# Reading a minibinder interface on a Cutibacterium PKD domain-containing protein

The starting design is a 67-residue minibinder modelled against a PKD domain-containing protein from Cutibacterium, possibly a single domain of it.

Target sequence: MPSPSRSKPARPAREVVRDWSIDIATNIHLAKPVVDIQPQPEANKWNITAVGQPLWFHNSGASRHVASDSSHGAIVSLDAKRVETIYDTGEKTIRCTHSTPRPVNADPRAQSPDCGYAYQHPGSYTVRMTEVWRVGWRSGDQSGEIVTRRSSSKPLKVNELIGVLTKTGRR

Starting binder: GVTVRNTGPNHWELDFDADDDPDGEPKDSESQIKYALAAIEAIVALNAAGASPEEIKEQLEEFFALV

The binder's second strand pairs with the target strand running from E145 to R149. Its first helix lies between the target's sheet, around L78 and W137, and a target helix bearing V17, W20 and I24. The binder's second helix also rests against that target helix.

All structures, and all verdicts on whether binding rises, falls or holds steady, come from computation rather than measurement. Each trial mutates the parent sequence, meaning the best design so far, and is compared with it.

## Trial 1: I43V

Binder I43, in the first helix, rests against target W137. Shortening it to valine is predicted to diminish binding, so the parent sequence stands. V43 still reaches W137, but binder I33 loses target W133, and binder Q59 loses target R14. The missing carbon may loosen the fit.

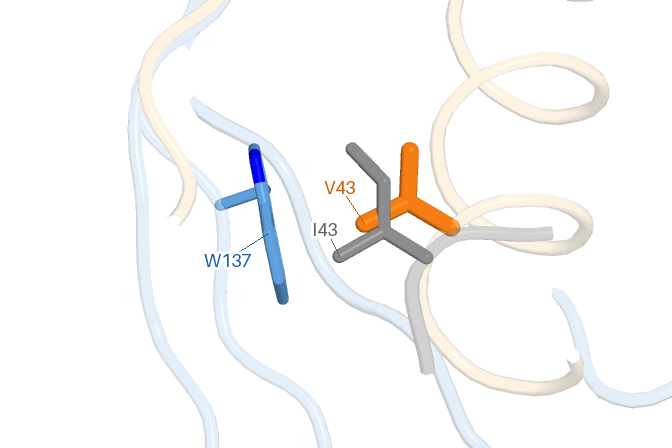
I43V beside target W137, with the old side chain gray, the new one orange and target residues blue. Only one of the repeated predictions is pictured each time, with dashes for its possible hydrogen bonds; the description keeps to bonds found in a majority of the models.

## Trial 2: I43S

The same isoleucine beside target W137 becomes a small, polar serine. This is predicted to be very harmful, and I43 stays. The variant cannot be placed reliably on the target. Together with the valine result, this suggests that W137 needs a sizeable nonpolar partner.

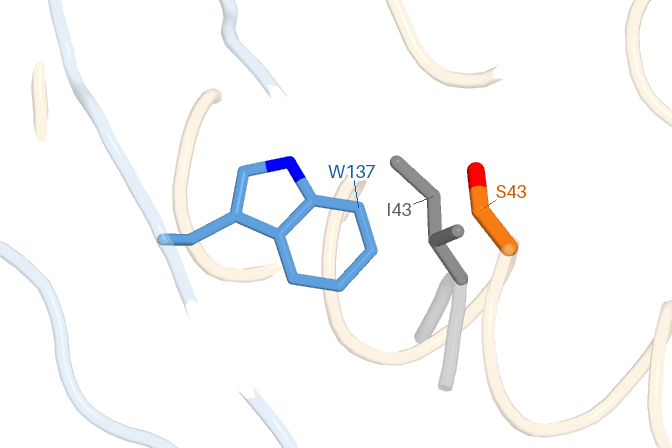
I43S beside target W137.

## Trial 3: F16S

Binder F16, in the second strand, hydrogen-bonds backbone to backbone with target R149. Serine is predicted to diminish binding and is dropped. The binder sits differently, and S16 has no lasting target contact. Serine can make the same backbone bond, so the ring may help hold the strand in place.

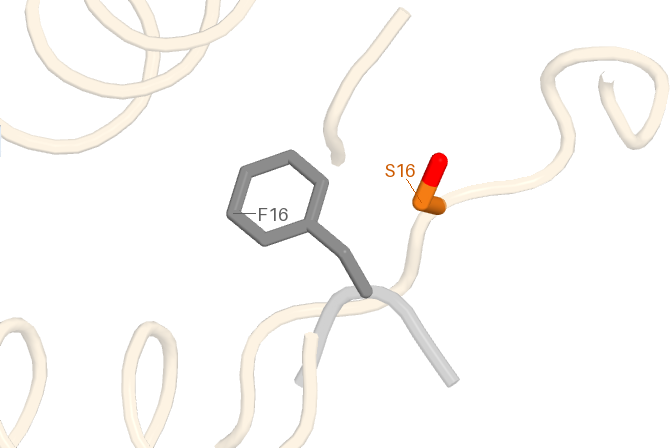
F16S, with the two binders superimposed.

## Trial 4: D15V

Binder D15, on the same strand, lies against target R149 and forms a salt bridge with it. Valine is predicted to diminish binding sharply, so aspartate remains. No dependable binding arrangement emerges. Valine generally suits strands, which points to the lost charge pairing as the likely cause.

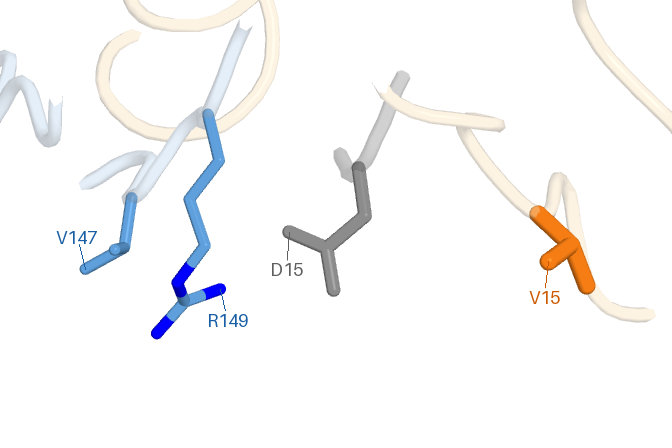
D15V, superimposed on the parent complex, with target V147 and R149.

## Trial 5: D19F/F63H

Binder loop residue D19 forms a salt bridge with target R128, while F63 in the second helix touches target S21. The pair is predicted to be harmless but brings no gain, and is not kept. F19 has no consistent partner, H63 meets target V17, and the binder shifts, moving its N10 toward target D141 and Q142. New contacts may offset the lost ones.

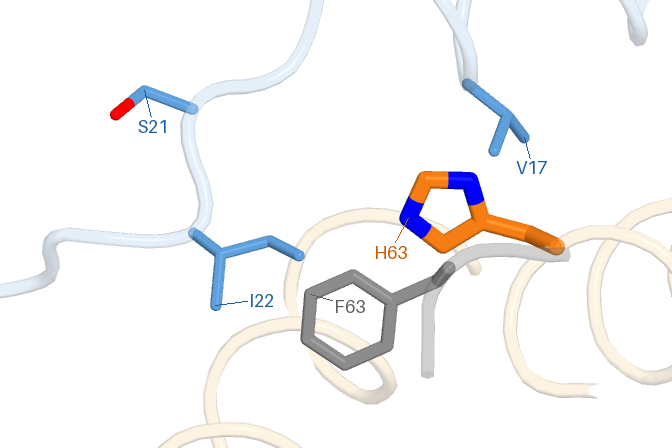
F63H with target V17, S21 and I22.

## Trial 6: I33V

Binder I33, in the first helix, nestles among target H65, L78, A80 and W133. Valine is predicted to be harmful and is discarded. It keeps H65 and L78 but no longer reaches A80 or W133. An underfilled pocket probably outweighs the contacts gained elsewhere with target K32, S151 and S152.

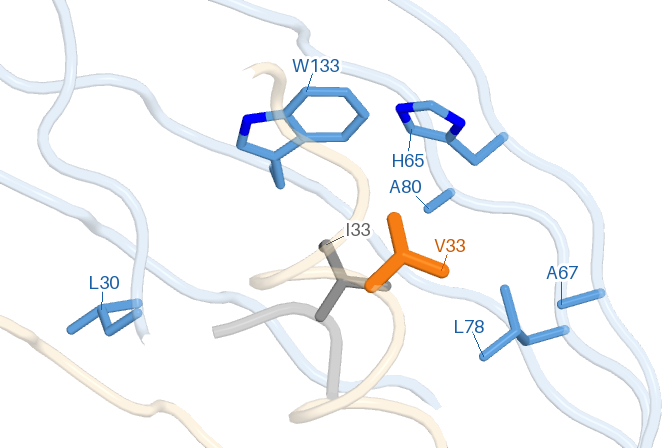
I33V among target L30, H65, A67, L78, A80 and W133.

## Trial 7: I40R

Binder I40 points from the first helix into target V76, L78, W137 and I146. Arginine is predicted to be severely harmful, and the parent sequence is unchanged. The modelled complex is too uncertain for its contacts to be read. Burying a long, charged side chain in this hydrophobic patch would likely cost both space and hydration.

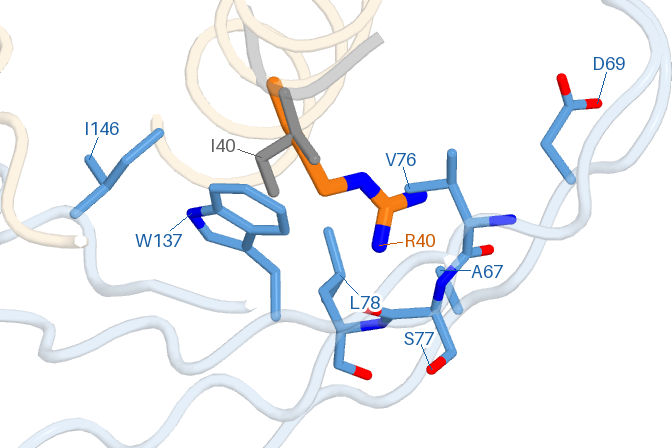
I40R, superimposed on the parent complex, with target A67, D69, V76, S77, L78, W137 and I146.

## Trial 8: A42I

Binder A42, also in the first helix, touches target V17. Isoleucine is predicted to boost binding, and A42I enters the parent sequence. I42 retains V17 and extends to target W20 and S21, plausibly filling space that alanine leaves open. Binder F16 also gains a backbone bond to target S151, although binder K34 and A45 lose their contacts with target I28 and W20, respectively.

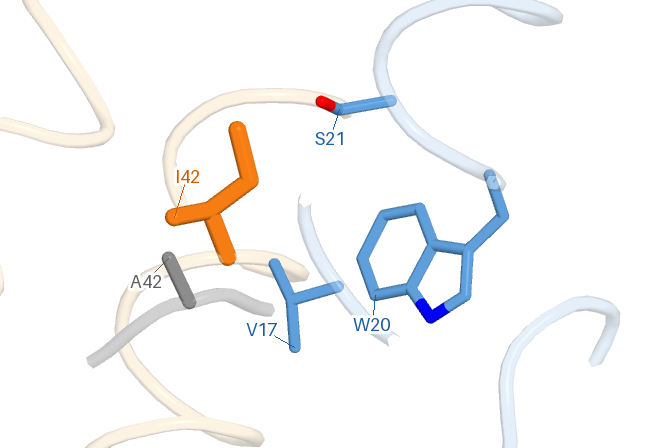
A42I with target V17, W20 and S21.

## Trial 9: W12L/Q59R

Binder W12, in the second strand, pairs its backbone with target E145 and V147. Q59, in the binder's second helix, hydrogen-bonds to target R14 and S21 and touches V17 and R18. Together the mutations are predicted to diminish binding greatly, and neither is kept.

L12 touches target I146 and holds the V147 bond but loses E145, while R59 finds no stable partner. Weaker strand pairing or repulsion from the target's arginines could be responsible; this trial cannot separate them.

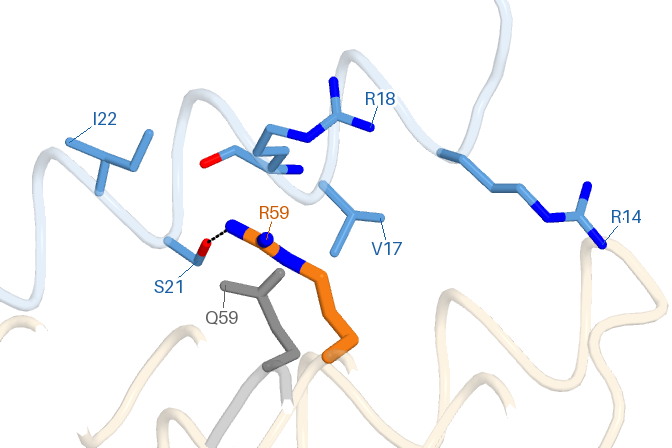
Q59R with target R14, V17, R18, S21 and I22.

## Trial 10: L14K/L37F

Binder strand residue L14 touches target I146 and T148 and pairs with the backbone of V147 and R149. L37, in the binder's first helix, meets target D69, V76 and L78. This combination is predicted to be very harmful and is set aside.

The binder adopts another position, with K14 disengaged and F37 against target W137, G144 and I146. Charge at a packed site, extra bulk, or both may disrupt the original fit.

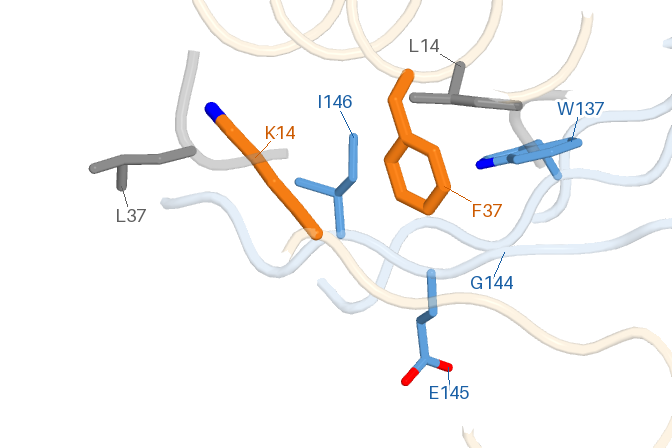
L14K/L37F, with the binders superimposed, near target W137, G144, E145 and I146.

## Trial 11: W12L

Binder W12, the backbone partner of target E145 and V147, now changes alone. Leucine is predicted to diminish binding steeply, so tryptophan stays. The binder shifts, and L12 touches target I146 but loses its backbone pairing. The large ring may support the strand's shape. W12L could thus account for trial 9, leaving the effect of Q59R unknown.

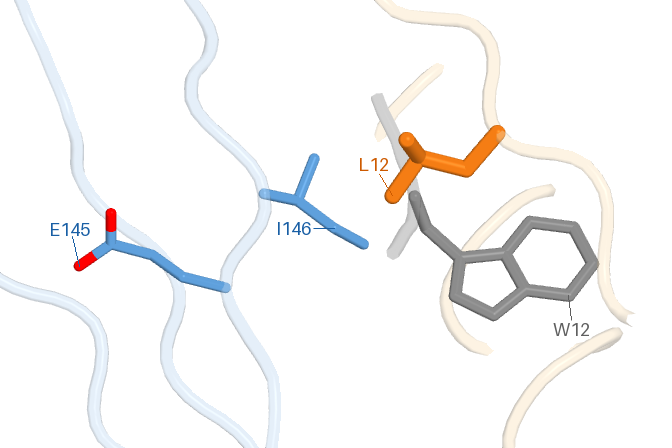
W12L with target E145 and I146.

## Trial 12: E25D

Binder loop residue E25 shares a backbone hydrogen bond with target K32. Aspartate is predicted to leave binding about the same and is not adopted. D25 only grazes K32, while binder K34 regains target I28. The loop appears to tolerate a shorter side chain of the same charge.

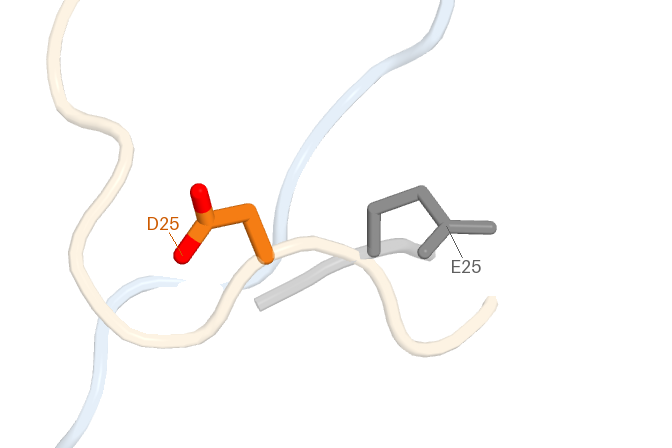
Close-up of E25D.

## Trial 13: F63L

In the current parent sequence, F63 of the second helix covers target S21, I24 and A25. Leucine is predicted to be harmless, though without an advantage it is not retained. L63 keeps S21 and I24 but gives up A25, suggesting that this surface does not require an aromatic ring.

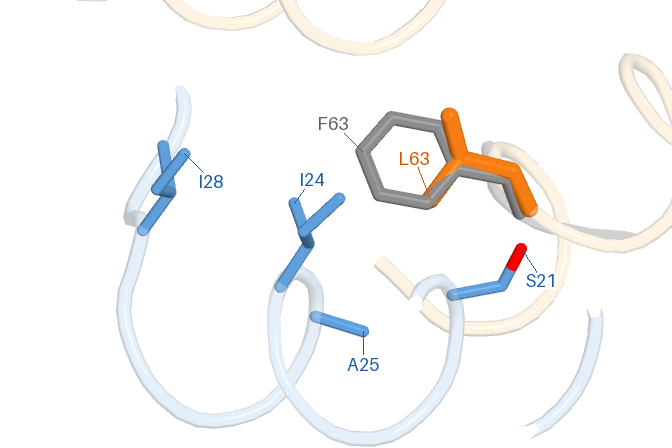
F63L with target S21, I24, A25 and I28.

## Trial 14: Q59A

Binder Q59 hydrogen-bonds to target R14 and S21 and lies against V17 and R18. Predicted binding is essentially unchanged with alanine, and the parent sequence stands. A59 touches only R14. Glutamine's hydrogen bonds may add little because water can satisfy the same groups.

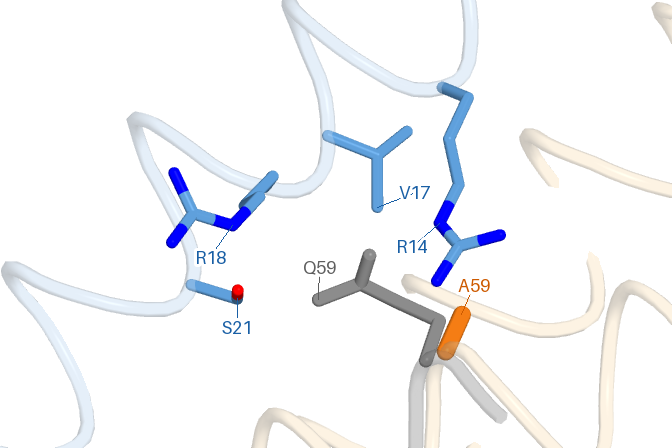
Q59A with target R14, V17, R18 and S21.

## Trial 15: N10D/D21T

Both positions lie in binder loops: N10 touches target W137 and bonds to the backbone of S143 and E145, while D21 skims target L30. The pair is predicted to be neutral and is not carried forward. D10 bonds to target Q142 and the S143 backbone, close to the like-charged D141, and T21 makes no regular contact. The loop around position 10 seems able to exchange partners.

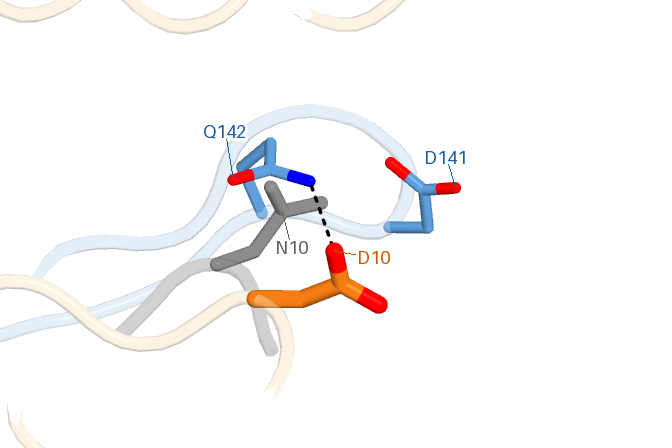
N10D, with the binders superimposed, near target D141 and Q142.

## Trial 16: G24A/A36I

Binder loop residue G24 brushes target L30 and K32, and A36 in the first helix touches target V135. The pair is predicted to be helpful, and both mutations join the parent sequence.

A24 settles against L30, and I36 reaches target T148 as well as V135. Nearby, binder P26 meets target K32, and the backbone of binder K27 bonds to target R150. Fuller packing and a less flexible loop could each contribute, but neither mutation is tested alone.

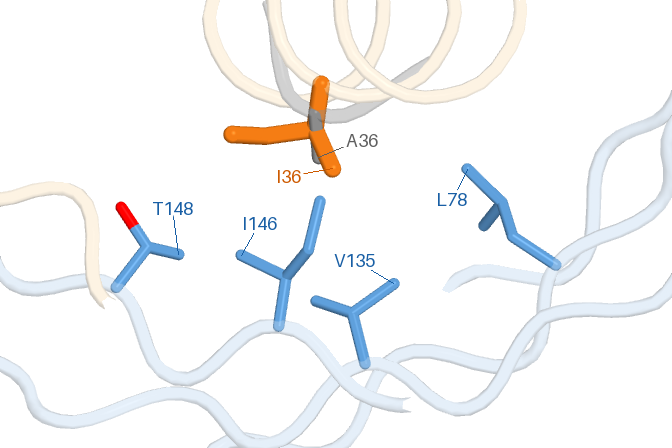
A36I with target L78, V135, I146 and T148.

## Trial 17: L14I

Binder L14 rests on target I146, and its backbone bonds to V147, T148 and R149. The swap to isoleucine is predicted to be harmless, with no gain, so leucine remains. I14 preserves all these contacts, probably because it is equally large and similarly nonpolar.

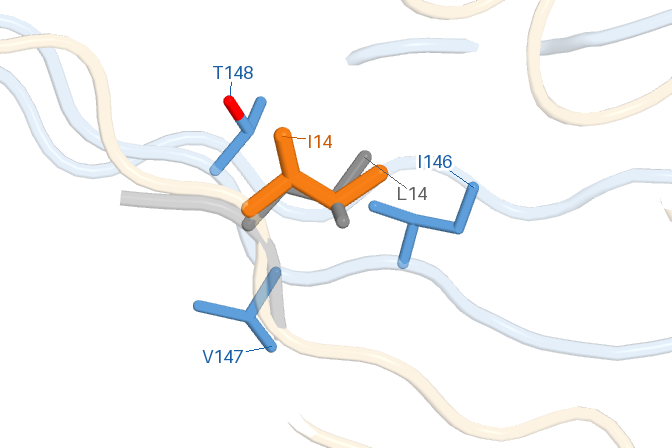
L14I with target I146, V147 and T148.

## Trial 18: S29D

Binder S29, in the loop before the first helix, hydrogen-bonds to target H65 and touches W133. Aspartate is predicted to make little difference and is not kept. D29 lies against H65 and forms a salt bridge with target R150, but binder P26 and K27 lose contacts, including the backbone bond to R150. The gains and losses may cancel.

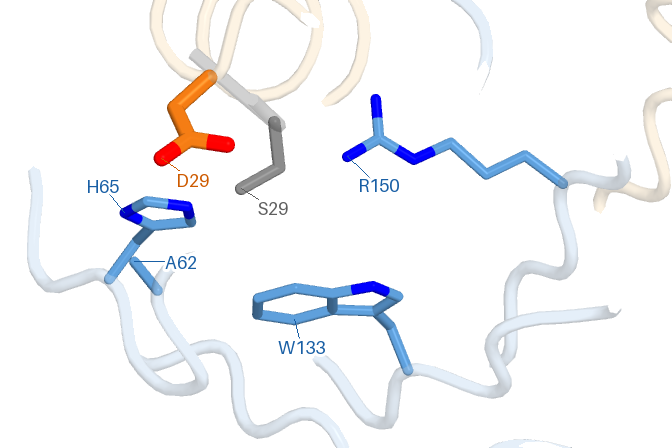
S29D with target A62, H65, W133 and R150.

## Trial 19: Y35I

Binder Y35, in the first helix, leans on target I28 and L30. Isoleucine is predicted to boost binding and is carried forward. I35 touches the same residues, so its own contacts do not explain the gain. The smaller side chain may let the neighbouring loop settle: binder A18 gains target K32 and a backbone bond to S151, and binder P26 reaches target V34.

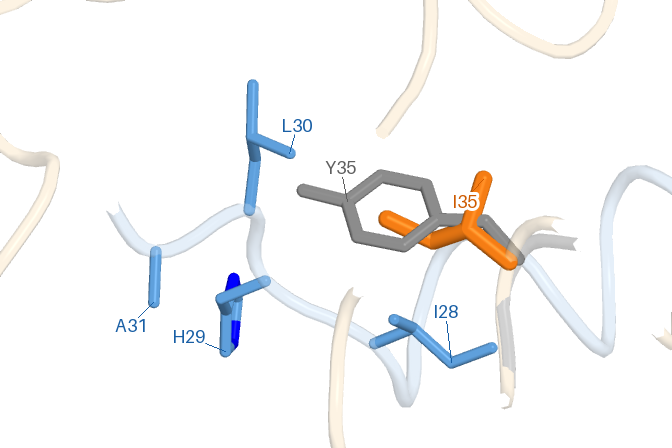
Y35I with target I28, H29, L30 and A31.

## The resulting design

The best design carries G24A/Y35I/A36I/A42I and is predicted to bind far better than the start, with a confidently modelled interface.

Final binder: GVTVRNTGPNHWELDFDADDDPDAEPKDSESQIKIILAAIEIIVALNAAGASPEEIKEQLEEFFALV

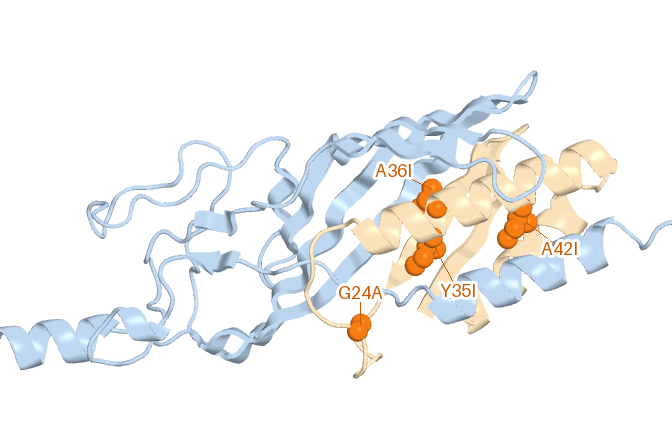
The final complex, with the target pale blue, the binder pale orange and side chains that differ from the start as orange spheres.

## What this target wants from a binder

The predictions favor a first helix with substantial aliphatic side chains. Binder I33, L37, I40 and I43 cover the target's sheet around L78 and W137. Isoleucine is also favored at 42, against target V17 and W20, and at 35, against target I28 and L30. Binder I36 and A24 are supported only as a pair.

They also favor a binder strand paired along target E145 to S151, with tryptophan at 12, leucine or isoleucine at 14, aspartate at 15 facing target R149, and phenylalanine at 16. Binder positions 25, 29, 59 and 63 each accept a substitution with little predicted effect.

The changes to avoid, by these predictions, are shrinking binder I33 or I43, making position 43 polar, putting a charged residue such as arginine at 40, and removing the charge at 15. The rings at 12 and 16 are also best kept, even where their visible contacts with the target run through the backbone.